Biochemist: The surface in question lies on the C-terminal domain of the RNA polymerase alpha chain from Pedobacter. It is a largely greasy patch on the domain's helices, edged by loops and a few charged residues. The binder is a nanobody, and both chains are numbered sequentially from their first residue.
Target sequence: MEKEDILDIPIEKLGFSSNFRRACDTMNVSTLNDITSVLPEQLINKKGFSYSWLGELSAYLDKKGLLHLLQRP
Starting nanobody: EVQLVESGGGVVQPGGSLRLSCVASRIISNLLAMAWYRQTPGNQRDWLATIIFERLKLYADSVKGRFTVSRDNAKNTVYLQMNSLRPEDTALYYCRDELHGYWGQGTLVTVSS

This is the structural model for those sequences.
Amino acid sequence: MEKEDILDIPIEKLGFSSNFRRACDTMNVSTLNDITSVLPEQLINKKGFSYSWLGELSAYLDKKGLLHLLQRP
Amino acid sequence: EVQLVESGGGVVQPGGSLRLSCVASRIISNLLAMAWYRQTPGNQRDWLATIIFERLKLYADSVKGRFTVSRDNAKNTVYLQMNSLRPEDTALYYCRDELHGYWGQGTLVTVSS
């Protein structure tokens, strides 16, 4: 699976925890692209955002070599 | 496990400035949310500032305009620039990795005449 293809796969198919998936539902995001396309200011203000959620996300993206997508200007 | 080490504390007169440093002992890429807190004896630690996504900076009202958080990824270091210091800023200052819950040991800042 190419790294960029994973960004459009539904989050529920990527092996995240149930708490993570529930937070994503609350935040109204369905794919990693939905997350990485949102401005950081908007992301931290979404209902469901937490540092626990961000920690699981960043670990996943780091393992895939994609952590830089959270650090875009 | 990340170890966080604060430095740069000291004694300064009111109106003075100090820059605190927080050096992470490893892994820079997972330090997406780093914060500064302070504590006086007998009180809980008070949140001061957070730098998240390497650029978004959040401040407590008590320090807005006087304190600036920043980071240098090449040095695995987060900074707190403290200006216009007041006696009530006297405290033990901690950095924290908000994603992982790790605390540093603290560095003491004393603001006195």
What does the nanobody rest on?

Structural biologist: Mostly CDR2. Its F53 sits among the target's P40, L43, I44, L54 and L70, with L56 and L58 beside it near I44. CDR1 and CDR3 reach the target's Y51, L54 and G55, while the target's Q71, R72 and P73 form a polar rim. All of this, structures and binding effects alike, is computed, not measured.

Biochemist: Start at that rim, with R55->N in CDR2. What does the shorter, neutral side chain do?

Structural biologist: It is predicted to stabilize the complex by a large margin, so N55 is carried forward into the reference. R55 lies against the target's P40 and P73, and its side chain hydrogen-bonds to the backbone of R72. N55 keeps no steady contact, and the neighbouring E54 loses its hydrogen bond to Q71. The contacts alone would not suggest a gain; perhaps it helps to remove a positive charge from beside the target's R72.

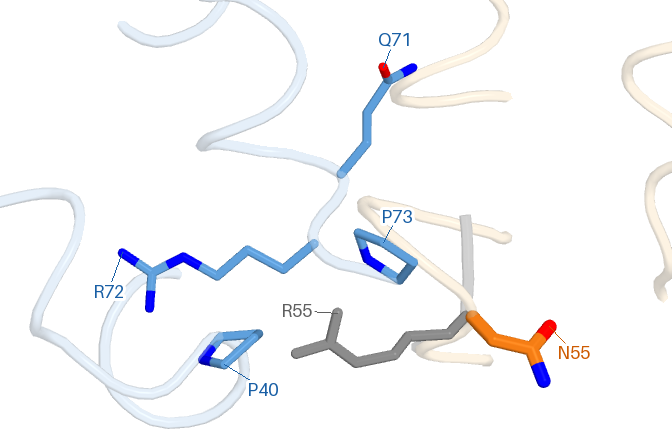
Close-up of R55->N, with the old side chain in gray, the new one in orange and the target's P40, Q71, R72 and P73 in blue. Each close-up shows one of several predicted models, with close polar atoms joined by dashes; the text follows the consensus of the predictions, so the two can differ.

Biochemist: Next, I52->L, also in CDR2, which swaps one greasy side chain for another of the same size.

Structural biologist: The design ranks level with the reference, which stays as it is. I52 only grazes the target's I44, F49, Y51 and L54; L52 settles more firmly on I44 and Y51. The likely reason for so little change is that size and greasiness are both preserved.

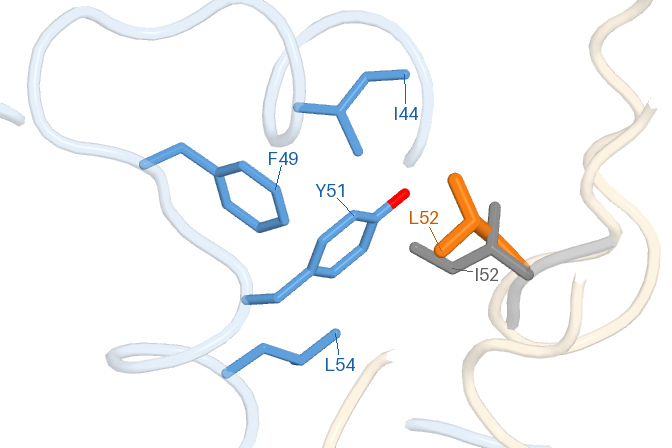
Close-up of I52->L, with the target's I44, F49, Y51 and L54.

Biochemist: What about L32->N/L99->I? One is a polar replacement in CDR1, the other a subtle reshaping in CDR3.

Structural biologist: Together they are predicted to destabilize the complex strongly, and neither is kept. In the reference, L32 touches the target's L54, L70 and Q71, and L99 touches L54 and G55. Neither new side chain is placed reliably in the model. A polar N32 facing leucines is a plausible cause, but this pair cannot separate the two effects.

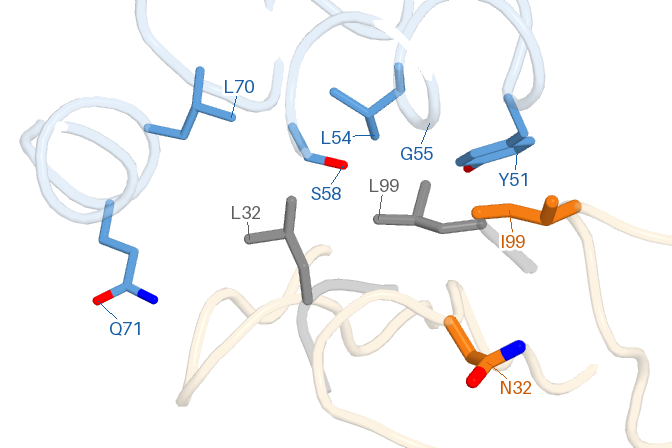
Close-up of L32->N and L99->I, with the target's Y51, L54, G55, S58, L70 and Q71.

Biochemist: F53 is the big aromatic in CDR2. What follows from F53->S?

Structural biologist: A far worse rank, so F53 stays. The phenylalanine fills the space between the target's P40, L43, I44, L54 and L70. S53 has only a faint contact with L67, and the nanobody is modelled in a different pose. Serine is probably too small and polar to hold that greasy site.

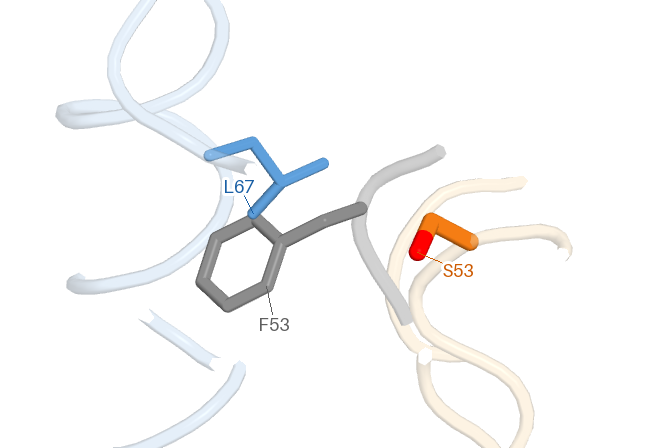
Close-up of F53->S, with the old binder laid onto the new pose and the target's L67 shown.

Biochemist: Then T50->M, at the edge of CDR2, which offers a longer, greasier side chain near the target's Y51.

Structural biologist: This design ranks worse, and T50 is retained. T50 hardly meets Y51, whereas M50 lies squarely against it, and L56 even gains contact with I44. The interface looks fuller, so the contacts do not explain the loss.

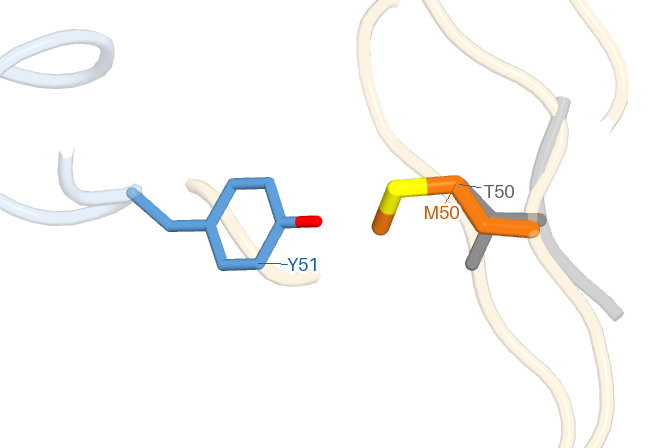
Close-up of T50->M, with the target's Y51.

Biochemist: Consider I52->P/E54->Q: a rigid proline in CDR2, plus the loss of a negative charge two positions along.

Structural biologist: The pair is predicted to destabilize the complex by a wide margin, and the reference is unchanged. P52 keeps contact with the target's I44 but not with F49, Y51 or L54. Q54 still reaches R72 and adds P40 and L70, while L32 loses L54. Giving up the negative charge near R72 may hurt, though the proline could equally be responsible.

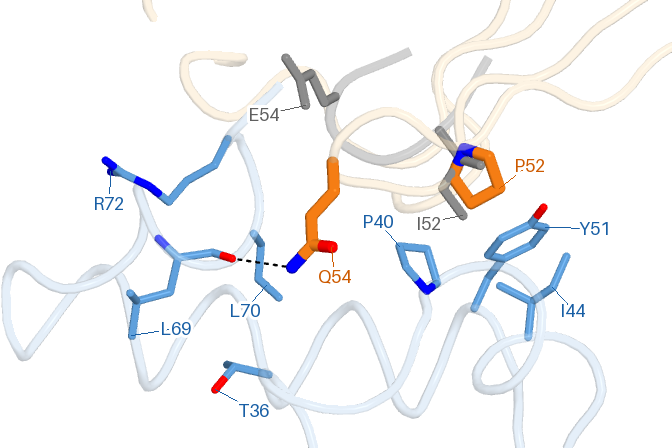
Close-up of I52->P and E54->Q, with the target's T36, P40, I44, Y51, L69, L70 and R72.

Biochemist: Here is S29->R/L99->I, a new positive charge in CDR1 with the CDR3 isoleucine again.

Structural biologist: This one ranks better, and both replacements join the reference. S29 lies only loosely near the target's D62; R29 forms a salt bridge with it. I99 keeps the contacts of L99 with L54 and G55, and L56 now also meets I44. The new pairing of opposite charges is the likeliest source of the gain, but the two replacements are not tested apart.

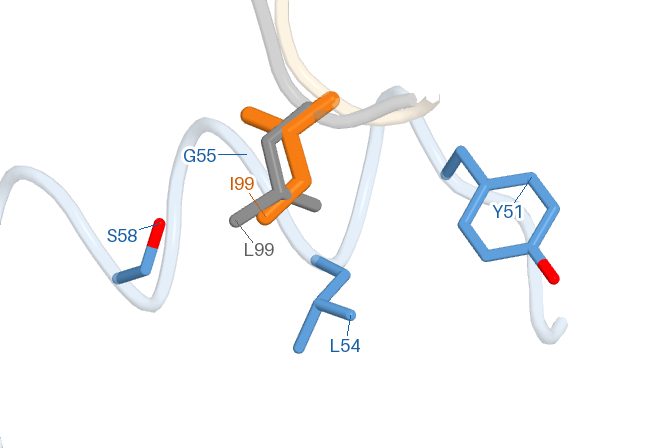
Close-up of L99->I, with the target's Y51, L54, G55 and S58.

Biochemist: With N55, R29 and I99 in place, what does E54->P do in CDR2?

Structural biologist: It ranks far worse, so E54 remains. That glutamate lies along the target's Q71, R72 and P73, and P54 has no reliably modelled position there. Proline brings neither charge nor polar side chain to this rim, which probably costs the interaction near R72.

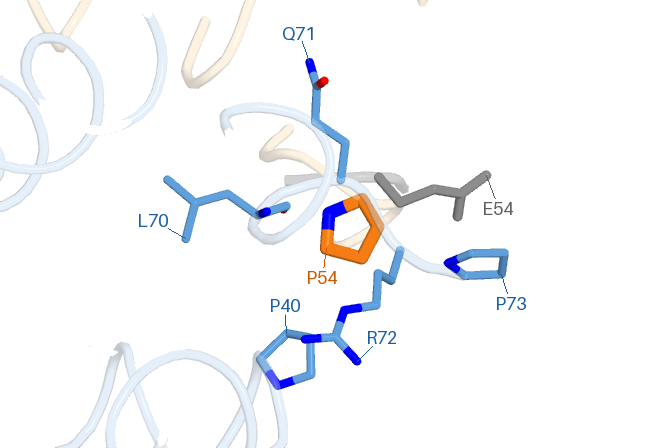
Close-up of E54->P, with the variant laid onto the earlier design's pose and the target's P40, L70, Q71, R72 and P73.

Biochemist: Back to the aromatic position, with a gentler replacement: F53->L. It stays greasy but gets smaller.

Structural biologist: Even so, it is predicted to destabilize the complex strongly, and the reference keeps F53. L53 still meets the target's P40 and L54 but gives up L43 and I44, and L32 loses L54. A new hydrogen bond between the backbones of E54 and the target's L70 does not make up for this. Leucine presumably fills too little of the pocket.

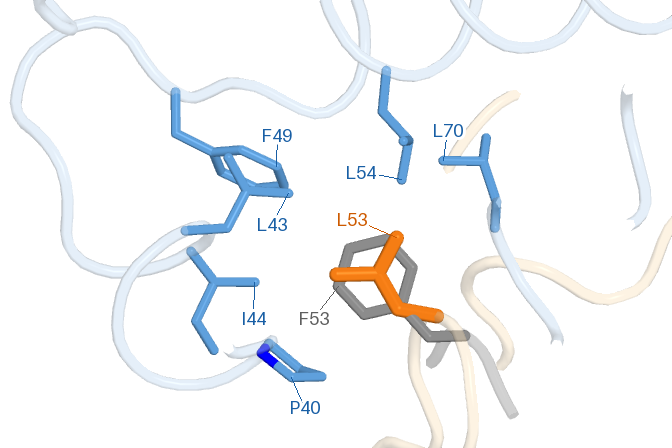
Close-up of F53->L, with the target's P40, L43, I44, F49, L54 and L70.

Biochemist: And F53->L/E54->P, changing both neighbours at once?

Structural biologist: The design ranks far worse, and neither replacement is carried forward. F53's greasy contacts and E54's hold on the target's Q71, R72 and P73 are both in doubt, since neither L53 nor P54 is placed with confidence. Each replacement alone also ranks far worse, so the result fits a loss at both positions.

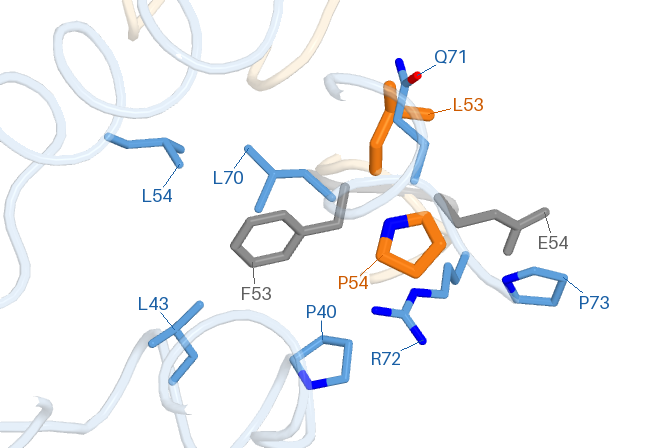
Close-up of F53->L and E54->P, with the variant laid onto the earlier design's pose and the target's P40, L43, L54, L70, Q71, R72 and P73.

Biochemist: G101->E puts a negative charge in CDR3. Does the target notice?

Structural biologist: Apparently not: the rank is about the same, and G101 stays in the reference. Neither G101 nor E101 has a steady contact with the target, which probably explains the indifference.

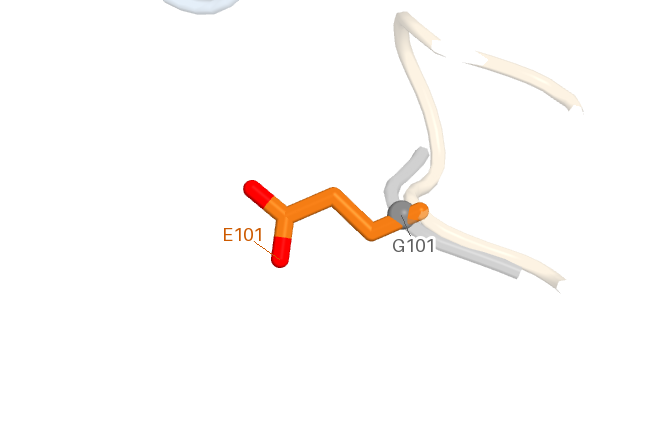
Close-up of G101->E, where no target residue is close enough to be drawn.

Biochemist: Now E54->P/H100->R, which joins the CDR2 proline to a positive charge in CDR3.

Structural biologist: The complex is predicted to be much less stable, and the reference holds. E54's contacts with the target's Q71, R72 and P73 are again replaced by an uncertain P54. H100 has no steady contact to lose, and R100 is not reliably placed either. Since P54 alone fares just as badly in rank, it may account for the result; what R100 adds is unknown.

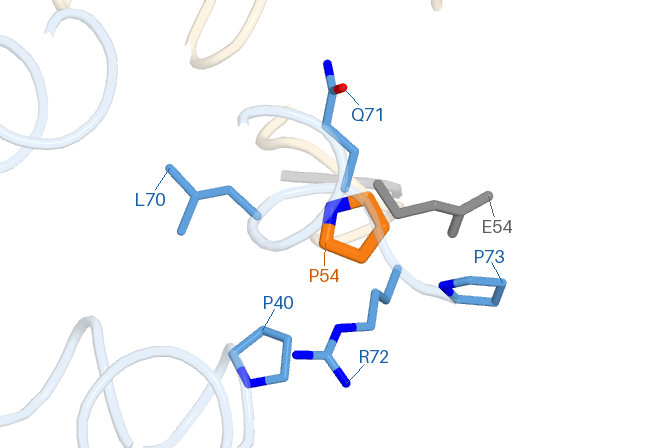
Close-up of E54->P, with the variant laid onto the earlier design's pose and the target's P40, L70, Q71, R72 and P73.

Biochemist: L56 sits in CDR2 over the target's P40, E41 and I44. Is L56->V, a slightly shorter side chain, tolerated?

Structural biologist: Not fully; it ranks worse, and L56 is kept. V56 still meets P40 and E41 but no longer I44. The shorter side chain probably cannot reach that isoleucine.

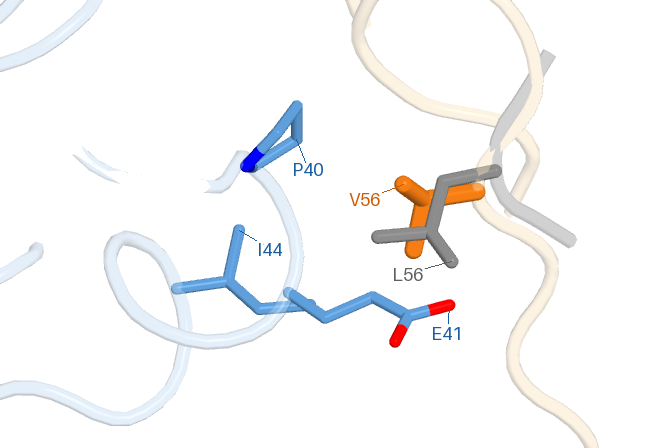
Close-up of L56->V, with the target's P40, E41 and I44.

Biochemist: A lysine there might find E41. What of L56->K/E98->Q, with the second replacement in CDR3?

Structural biologist: It ranks far worse, and neither is adopted. K56 has just a slight contact with the target's E41 and loses P40 and I44. Q98 stays against Y51, as E98 does. Trading a greasy side chain for a charged one beside I44 is a likely cost, though the share due to Q98 remains open.

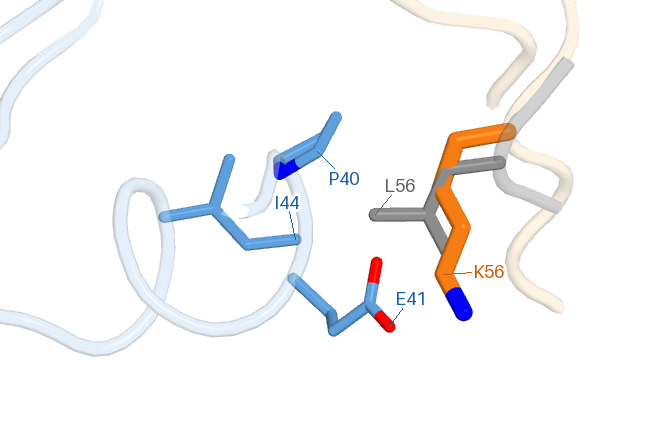
Close-up of L56->K, with the target's P40, E41 and I44.

Biochemist: T50->N/I99->V makes two modest changes, one in CDR2 and one in CDR3.

Structural biologist: Modest on paper, yet predicted to destabilize the complex strongly; T50 and I99 stay. N50 touches the target's Y51 as lightly as T50 does, V99 keeps L54 and G55, and I52 gains Y51. The contacts do not explain the drop, nor which replacement causes it.

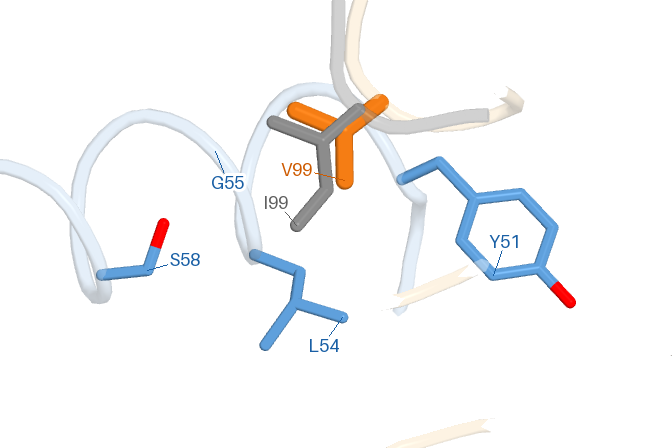
Close-up of I99->V, with the target's Y51, L54, G55 and S58.

Biochemist: R29->E/L58->P reverses the charge in CDR1 and puts a proline in CDR2.

Structural biologist: That ranks far worse, and the reference is unchanged. R29's salt bridge with the target's D62 gives way to two negative charges close together. P58 only skims I44, where L58 sits firmly, although F53 gains L70. Repulsion at D62 is a reasonable suspect, but the weakened contact at I44 may matter as much.

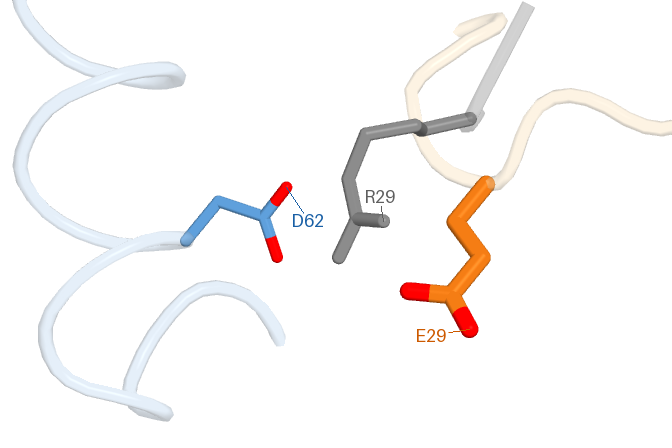
Close-up of R29->E, with the target's D62.

Biochemist: Then L56->H, a ring with polar character in place of the leucine?

Structural biologist: It is predicted to destabilize the complex, and L56 stays. H56 retains the target's P40 and E41 but loses I44, as V56 does. Histidine's polarity probably suits that greasy neighbour poorly.

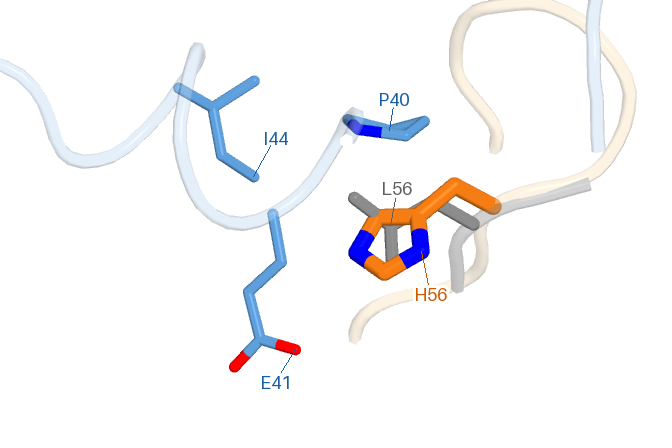
Close-up of L56->H, with the target's P40, E41 and I44.

Biochemist: And F53->V/E54->Y, which moves the aromatic ring one position along CDR2?

Structural biologist: The design ranks far worse and is not carried forward. V53 keeps only the target's L54, losing P40, L43 and I44, and L32 loses L54. Y54 gains plenty: contact with P40, L70 and R72, a side-chain hydrogen bond to the backbone of L69, and a backbone-to-backbone one with L70. Those gains evidently do not compensate, perhaps because valine leaves the greasy site underfilled.

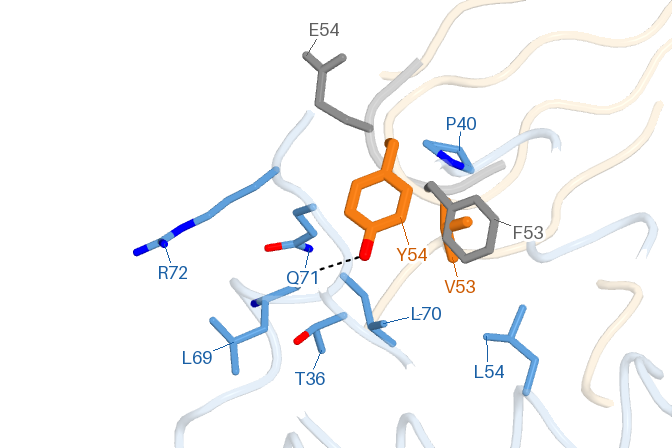
Close-up of F53->V and E54->Y, with the target's T36, P40, L54, L69, L70, Q71 and R72.

Biochemist: So which design stands at the end?

Structural biologist: The one carrying S29->R, R55->N and L99->I, which is predicted to bind far better than the start. Its modelled interface is only moderately certain.
Final nanobody: EVQLVESGGGVVQPGGSLRLSCVASRIIRNLLAMAWYRQTPGNQRDWLATIIFENLKLYADSVKGRFTVSRDNAKNTVYLQMNSLRPEDTALYYCRDEIHGYWGQGTLVTVSS

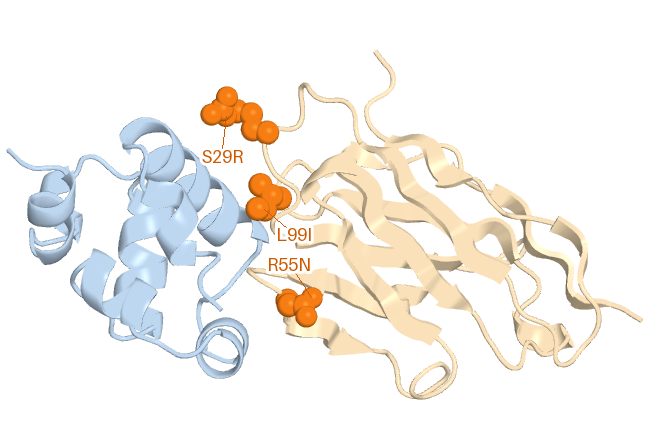
The whole final complex, with the target in pale blue, the binder in pale orange and the side chains that differ from the start as orange spheres.

Biochemist: What does this target want from a binder?

Structural biologist: Above all, the predictions favor a large aromatic at position 53, filling the site around the target's P40, L43, I44 and L54. Leucine and serine each rank far worse there, as does valine when paired with Y54. Position 56 favors leucine, which reaches I44; valine and histidine fall short, and lysine fares badly alongside Q98.

Biochemist: And the polar positions?

Structural biologist: Keep E54 near Q71, R72 and P73, and avoid proline there; glutamine and tyrosine also rank far worse, but only in combination with other replacements. At 55, asparagine is favored over arginine, for reasons the contacts leave unclear. At 29, a positive charge facing D62 looks useful and a negative one risky, though both were tested only in pairs.

Biochemist: What about the rest?

Structural biologist: Greasy side chains at 32 and 58 look worth keeping, with the same caveat about pairs. Isoleucine at 99 is acceptable beside R29, while valine there is doubtful. Position 50 is best left as threonine, since methionine ranks worse despite touching more of Y51. Position 52 accepts isoleucine or leucine, and 101 seems indifferent. The broader lesson is that more contacts do not guarantee a better predicted design: what counts is whether the greasy center stays filled and the charges at the edge are matched.